# Redesigning a three-helix minibinder against a histone deacetylase interacting domain

The target is the histone deacetylase interacting domain-containing protein from Agaricaceae; the sequence used here may be one domain of it.

Target: MLMNAPHPSNTLTAADPIKRAYEYLNQVRAQLLNNREVYDRFLEVMGRFKEQSLERLEVMERVAELFAGHHQLLSGFNQFLPKGYRLEPSDDPSHLNHVVIITPEGRRESQN

Starting binder: MNKFEDTFFIAFTIFYLFFPYEKKGKFSEEAFEAFLDELSEEEVDEEEALEKFEEFLEELEEQ

Co-folded model of the target and the binder:
């Protein structure tokens, strides 16, 4: 007799966010092997956020600057953002290396 | 506690805690996978999971 639940159980646990964060960090490290300064600055931003010297939006702005032109890293960062927050590459042909910052309050484009 | 509402905080906490050990070369992927397996068998919230991960990293440092 199968379980009483009408659909398959969700296997998401508290370990899943830890594993996803580790895998993303490995991706960042691998893709920035030739850009170690950018990688080190990314980790510095994370440390400042943990120490509460940066707010969520400020982190997003700095990550948008650091990962401009690294579309896979931008896409992967979105998995850690709460609903309504997202980083996207610009669709504007004259600003293809700009990043659009999306919040529940609206959209704006990185000025770098 | 809502374990899915602030993935951003959890991810950044993990990156911050994880970074010093990764740079020191003391990290073991085998030990980490075992830690994840044990954690997945427990019904803990995300805050408790982060505390356990911090303890895991401290134990690696003592090796």
């Amino acid at each position: 007799m199968l379980m009483n639940a009408p659909h398959p159980s969700n296997t998401l646990t508290a370990a899943d966010p830890i594993k996803r964060a580790y895998e993303y960090l490995n991706q960042v490290r691998a893709q920035l092997l030739n850009n170690r300064e950018v990688y080190d600055r990314f980790l510095e931003v994370m440390g400042r956020f943990k120490e509460q010297s940066l707010e969520r939006l400020e982190v997003m702005e700095r990550v948008a600057e650091l990962f401009a032109g690294h579309h896979q890293l931008l896409s992967g960062f979105n998995q850690f953002l709460p609903k309504g927050y997202r980083l996207e590459p610009s669709d504007d042909p004259s600003h293809l290396n700009h990043v659009v910052i999306i919040t529940p309050e609206g959209r704006r484009e990185s000025q770098n | 506690m809502n374990k899915f509402e602030d993935t951003f905080f959890i991810a950044f906490t993990i990156f911050y805690l994880f970074f010093p050990y990764e740079k020191k070369g003391k990290f073991s992927e085998e030990a980490f996978e075992a830690f994840l397996d044990e954690l997945s068998e427990e019904e803990v919230d995300e805050e408790e999971a982060l505390e356990k991960f911090e303890e895991f990293l401290e134990e690696l440092e003592e090796q």

Nobody has measured affinity for any of these designs: the structures and the better-or-worse calls below all came out of computation, so read them as predictions.

## The first turns of helix 1

The first variant carried two substitutions in the binder's helix 1, F4→I and F12→V. Together they were predicted to make the binder hold the target no differently, so the starting design stayed the incumbent. F4 had rested on the target's L12, and I4 lost that contact. F12 had reached into a greasy patch of the target made of M46, F49, V59 and F77; the shorter V12 kept only M46 and F49. Binder residue E22 meanwhile picked up a salt bridge with the target's R36. One reading is that neither phenyl ring was essential, though a loss at one position could have hidden a gain at the other.

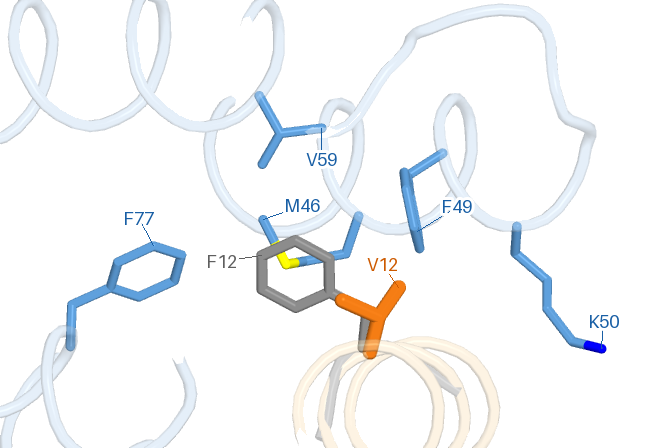
Close-up of F12→V, with the old side chain in gray, the new one in orange and target residues M46, F49, K50, V59 and F77 in blue. Each close-up shows one of several predicted models, with close polar atoms joined by dashes; a bond that most other predictions lack is treated as absent in the text.

Next came D6→Q with A11→Y, also in helix 1. This variant's predicted binding paralleled the incumbent's, and the starting design was kept again. D6 had formed a salt bridge with the target's R56. Q6 has no charge and made no steady contact, but the neighboring E5 took over the pairing with R56. A11 had touched only F80; Y11 covered F80 and P17 and hydrogen-bonded to R20. Against that, the binder's F8 lost V59, F77 and a backbone hydrogen bond with F80. The new tyrosine contacts were probably offset by what F8 gave up.

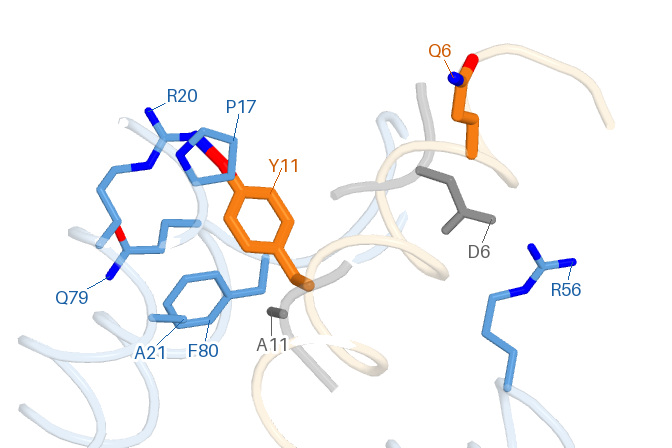
Close-up of A11→Y and D6→Q, with target residues P17, R20, A21, R56, Q79 and F80.

## The far end of helix 1

A single substitution followed, P20→K, near the end of helix 1. Predicted binding to the target was improved, and this variant became the incumbent. The contacts explain little of it: neither P20 nor K20 touched the target steadily, and the only gain was a hydrogen bond from the binder's E22 to the target's Y39. Proline fits poorly within a helix and lysine fits well, so the benefit may have come through the binder's own shape.

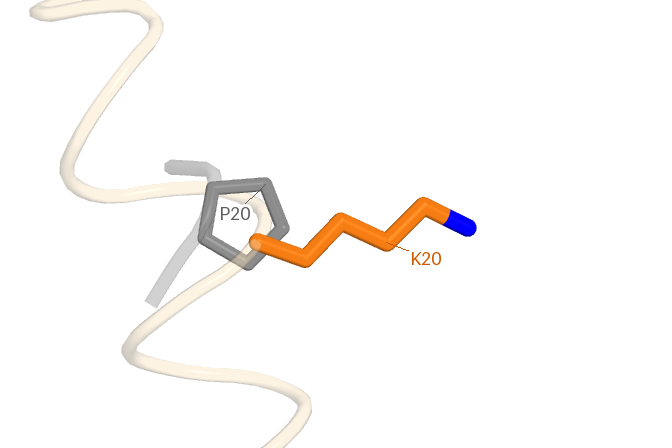
Close-up of P20→K, where no target residue is close enough to be drawn.

E22→Q was then tried alone on the K20 design. The model output was unaltered binding to the target, and the incumbent stayed. E22 had a salt bridge with the target's R29 and also contacted Y39. Q22, being neutral, gave up the salt bridge and Y39 but still hydrogen-bonded to R29. The full negative charge was apparently not needed here.

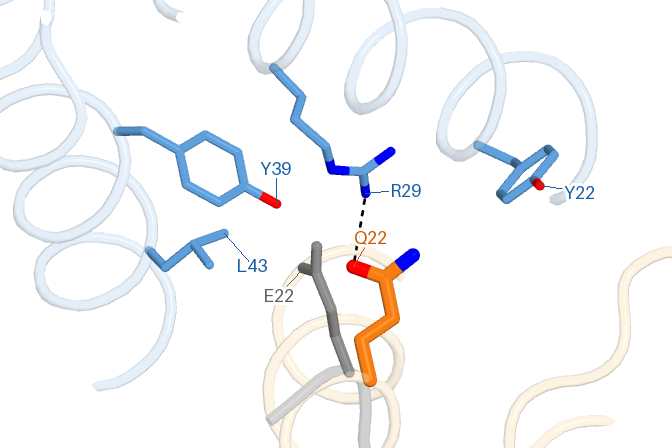
Close-up of E22→Q, with target residues Y22, R29, Y39 and L43.

## The middle of helix 1

F12→V returned, this time on the K20 design and paired with E46→D in helix 3. The pair was predicted to make the binder hold the target better, and it became the incumbent. As before, V12 kept M46 and F49 and let go of V59 and F77. D46 came only marginally near the target's A14 and P17, where E46 had made no steady contact, and the salt bridge to R56 passed from D6 to E5. Fewer contacts with a better prediction is a puzzle that this contact pattern doesn't resolve, and the credit can't be split between the two substitutions.

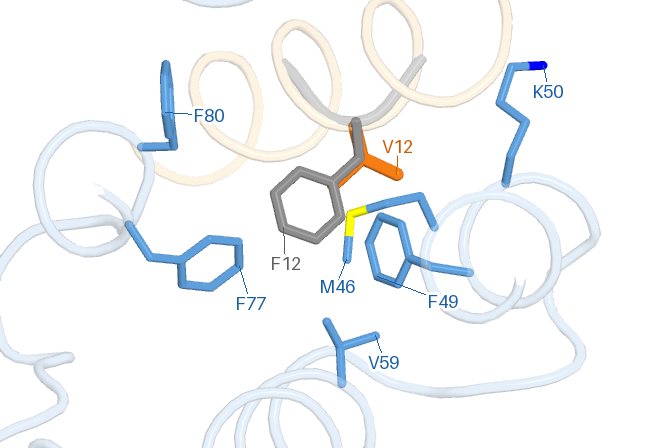
Close-up of F12→V, with target residues M46, F49, K50, V59, F77 and F80.

T13→H was a lone substitution one position along. Its predicted binding paralleled the incumbent's, so the design was left unchanged. T13 had lain against the target's K50, and H13 did the same. Both are modest polar side chains, which probably suit the neighborhood of a lysine about equally.

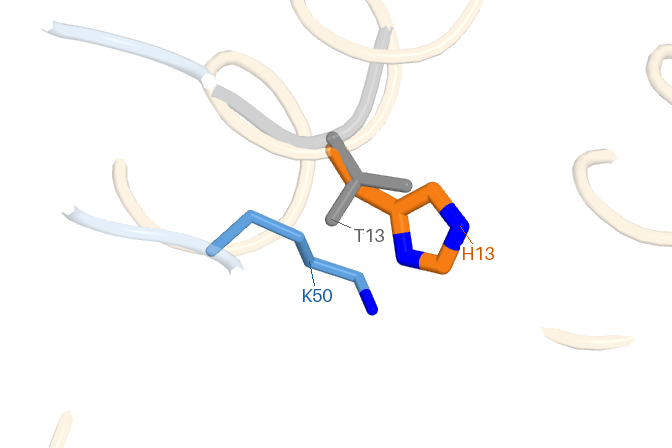
Close-up of T13→H, with target residue K50.

The next variant combined F15→A and E22→R. Predicted binding was severely impaired, and the incumbent stood. F15 had filled a broad hydrophobic surface formed by the target's A21, Y24, L25, F42, M46 and F80; the tiny A15 reached only L25 and M46. At position 22, a salt bridge with R29 was replaced by an arginine beside an arginine, two like charges that repel. Either change could plausibly hurt, and this variant doesn't separate them.

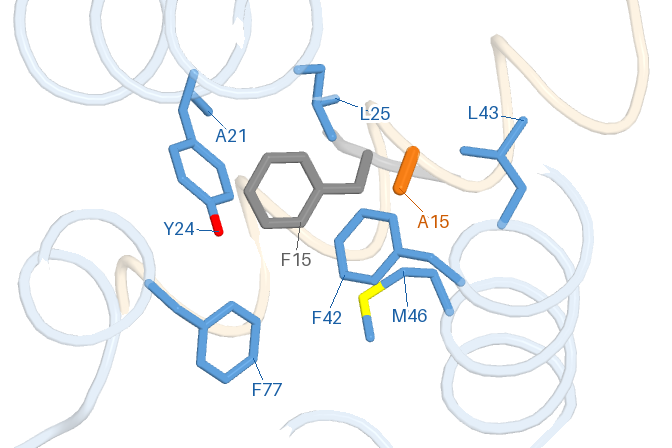
Close-up of F15→A, with target residues A21, Y24, L25, F42, L43, M46 and F77.

## Helix 1 together with helix 2 and the loop

E22→L was tried with F32→S, the latter in helix 2. The model output was far weaker binding to the target, and the incumbent was kept. L22 could neither pair with R29 nor hydrogen-bond to Y39, and it made no steady contact. F32 had sat against the target's I18 and Y22, and the small, polar S32 lost both. A new salt bridge between the binder's D37 and the target's K19 did not make up for this. The likely cause was lost hydrophobic cover, lost polar pairing, or both.

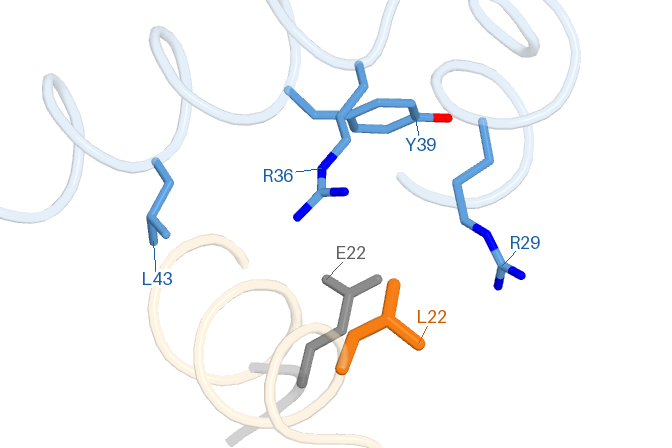
Close-up of E22→L, with target residues R29, R36, Y39 and L43.

F15→Q then came with F27→L, the second in the loop between helices 1 and 2. These substitutions were predicted to make the binder hold the target much worse, so the incumbent remained. The binder also settled in a different position on the target, which makes residue-by-residue comparison less secure. In that arrangement Q15 touched Y22 and L25 and hydrogen-bonded to N26, while L27 lost F27's contact with Y22. A polar glutamine is probably a poor substitute for phenylalanine on so greasy a surface, though the share owed to L27 is unknown.

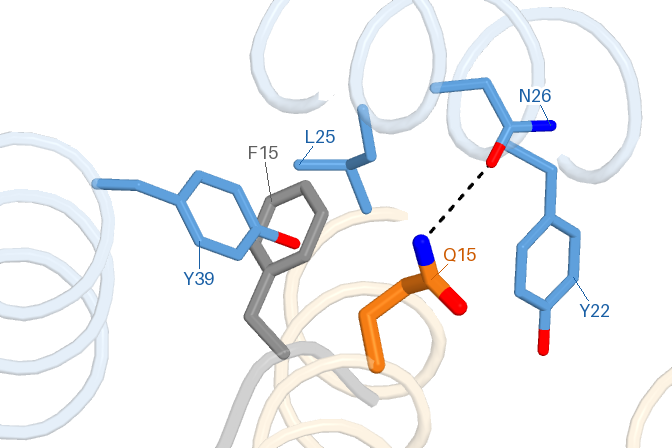
Close-up of F15→Q, the old binder laid onto the new pose, with target residues Y22, L25, N26 and Y39.

Two helix 2 positions changed next, F32→L and L39→Y. This variant's predicted binding underperformed the incumbent's, and it was dropped. L32 kept Y22 but lost I18, though the binder's F35 picked I18 up. L39 had rested on A15; Y39 made only glancing contact with T13, A14 and A15. The bulkier, more polar tyrosine may have been awkward against those small residues, but the two effects can't be told apart.

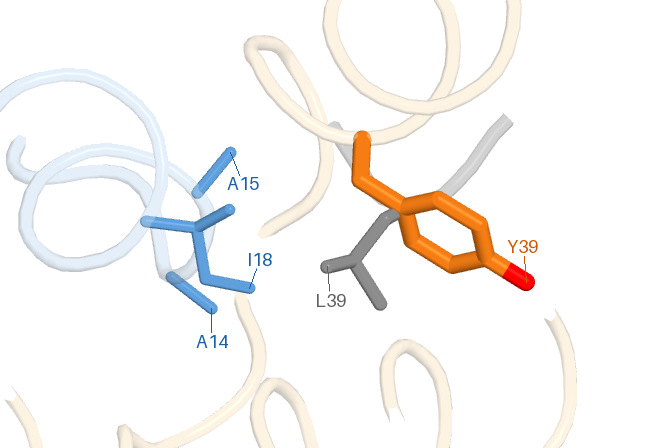
Close-up of L39→Y, with target residues A14, A15 and I18.

## The F18 and F19 positions

F18→I and F19→M went in together, late in helix 1. Predicted binding to the target was improved, and the variant became the incumbent. I18 held the same two target residues as F18 had, Y22 and L25. F19 had touched only L43, whereas M19 covered L25, Y39, F42, L43 and M46. The binder's K23 also gained a salt bridge with D40. Methionine's long, flexible, hydrophobic chain plausibly suited this surface better than a rigid ring, although the pair was never split.

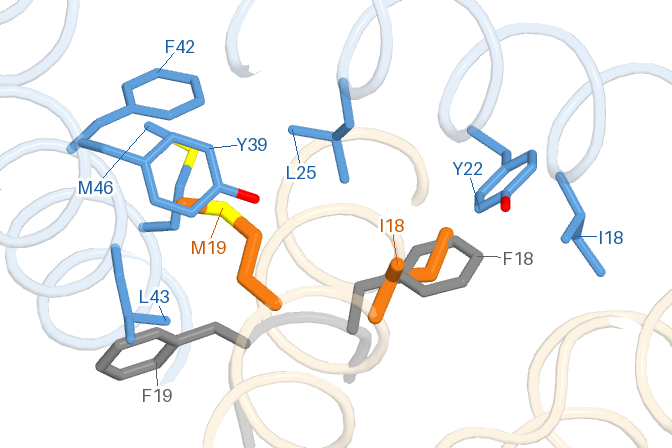
Close-up of F19→M and F18→I, with target residues I18, Y22, L25, Y39, F42, L43 and M46.

## Back to positions 8, 12 and 15

V12→Y was paired with S40→H in helix 2. The model output was far weaker binding, and the incumbent held. Y12 regained V59 and F77 alongside M46 and F49, but the binder's F8 lost those same two residues, V59 and F77. H40 still rested on T13, as S40 had. Perhaps the large tyrosine competed with F8 for space, gaining little overall; the contribution of H40 is unresolved.

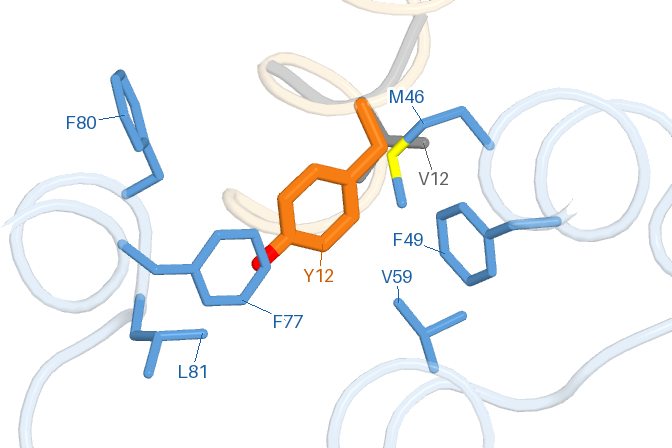
Close-up of V12→Y, with target residues M46, F49, V59, F77, F80 and L81.

A triple variant changed F8→H, F15→L and E22→D. It was predicted to make the binder hold the target much worse, and the incumbent stayed. F8 had covered F49, R56, V59, F77 and L81; H8 kept L81, added F80 and P82, and lost the rest. L15 gave up only Y24, and D22 kept the salt bridge with R29 but not Y39. The more polar histidine in a hydrophobic spot is the likeliest culprit, but nothing here isolates it.

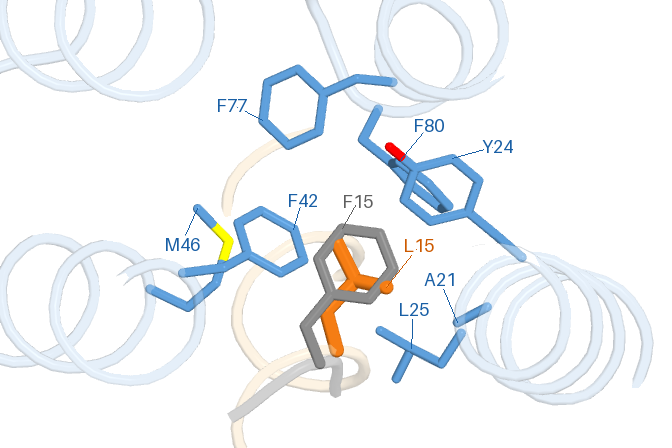
Close-up of F15→L, with target residues A21, Y24, L25, F42, M46, F77 and F80.

## The helix 2 face

L36→F was tested alone in helix 2. This variant's predicted binding underperformed the incumbent's, which was retained. L36 had touched A15, I18 and K19; F36 swapped A15 for Y22. Nearby, the binder's F32 lost I18 and I14 lost P17, and the K23 salt bridge with D40 disappeared. The larger ring probably crowded its neighbors.

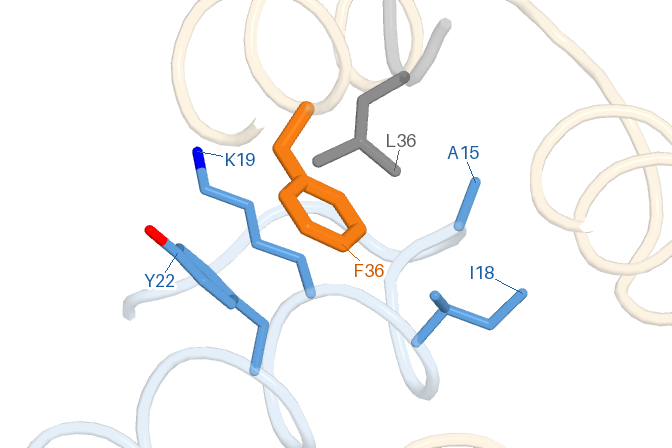
Close-up of L36→F, with target residues A15, I18, K19 and Y22.

## Helix 1 and helix 2 once more

T13→H, F15→L and E22→Q were combined. Predicted binding to the target was improved, and this variant became the incumbent. H13 stayed on K50, and L15 again lost only Y24, holding A21, L25, M46 and F80. Q22 traded its salt bridge for faint contact with Y22, R29 and Y39, while F8 gained P82 and I18 gained A21. H13 and Q22 had each been neutral alone on earlier designs, so L15 may have mattered most, but it was never tested by itself.

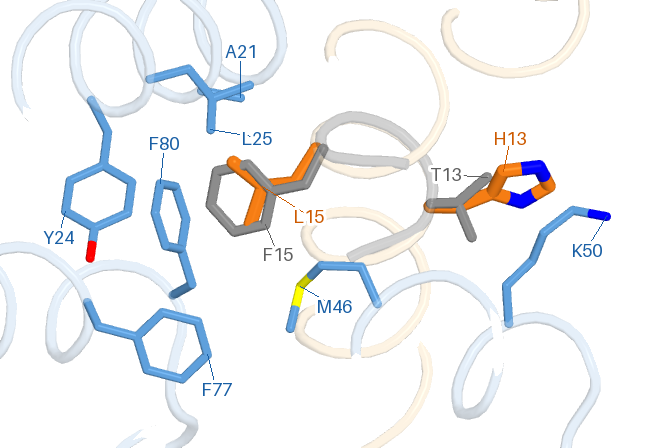
Close-up of F15→L and T13→H, with target residues A21, Y24, L25, M46, K50, F77 and F80.

E33→Q and S40→A followed, both in helix 2. The model output was unaltered binding to the target, so the incumbent was not replaced. Q33 grazed Y22, where E33 had made no steady contact, and A40 rested on T13 just as S40 had. The serine's hydroxyl was apparently dispensable.

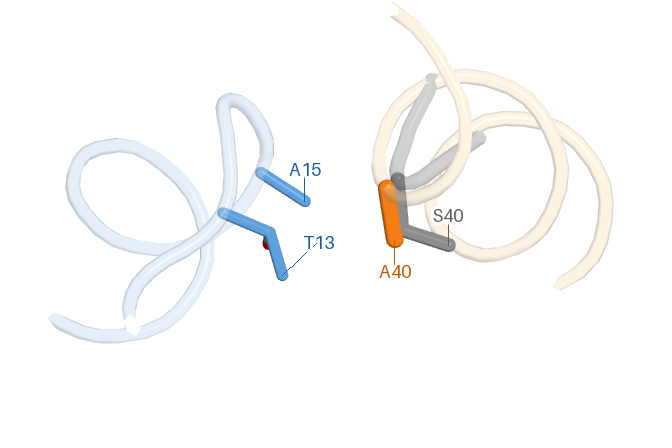
Close-up of S40→A, with target residues T13 and A15.

The best design overall was therefore the H13, L15, Q22 variant, which also carried V12, I18, M19, K20 and D46. It was predicted to bind far better than the starting design.

Final binder: MNKFEDTFFIAVHILYLIMKYQKKGKFSEEAFEAFLDELSEEEVDDEEALEKFEEFLEELEEQ

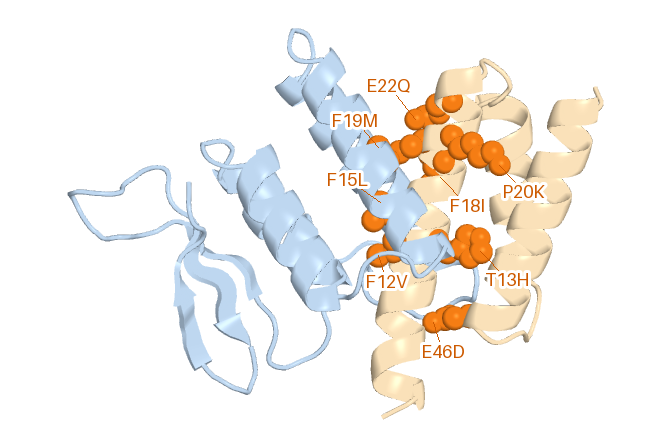
The whole final complex, with the target in pale blue, the binder in pale orange and the side chains that differ from the start as orange spheres.

## What this target wants from a binder

The predictions favored a hydrophobic helix 1 laid along the target's A21, L25, M46, F49, F77 and F80. Position 15 seemed to need a sizeable greasy side chain: the alanine and glutamine variants fell far behind, while leucine appeared in one poor combination and in the best design. Phenylalanine was the safer choice at 8, since the only variant to replace it did much worse, albeit with other changes. Valine was enough at 12, where tyrosine came with a large predicted loss. Isoleucine at 18 and methionine at 19 were favored as a pair.

Helix 2 wanted phenylalanine at 32 and leucine at 36 and 39, against the target's A14, A15, I18, K19 and Y22. Only the leucine at 36 was supported by a substitution made alone.

Around the rim, polar side chains fitted. Threonine and histidine were interchangeable at 13, beside K50, and glutamine served as well as glutamate at 22, near R29. Arginine or leucine at 22 appeared only in variants that did much worse, so both are best avoided. Lysine at 23 could pair with D40, and lysine at 20 helped without touching the target, a reminder that a binder's own helix matters too. The main things to avoid were polar or very small residues on the greasy face, and bulkier rings where a compact side chain already fitted.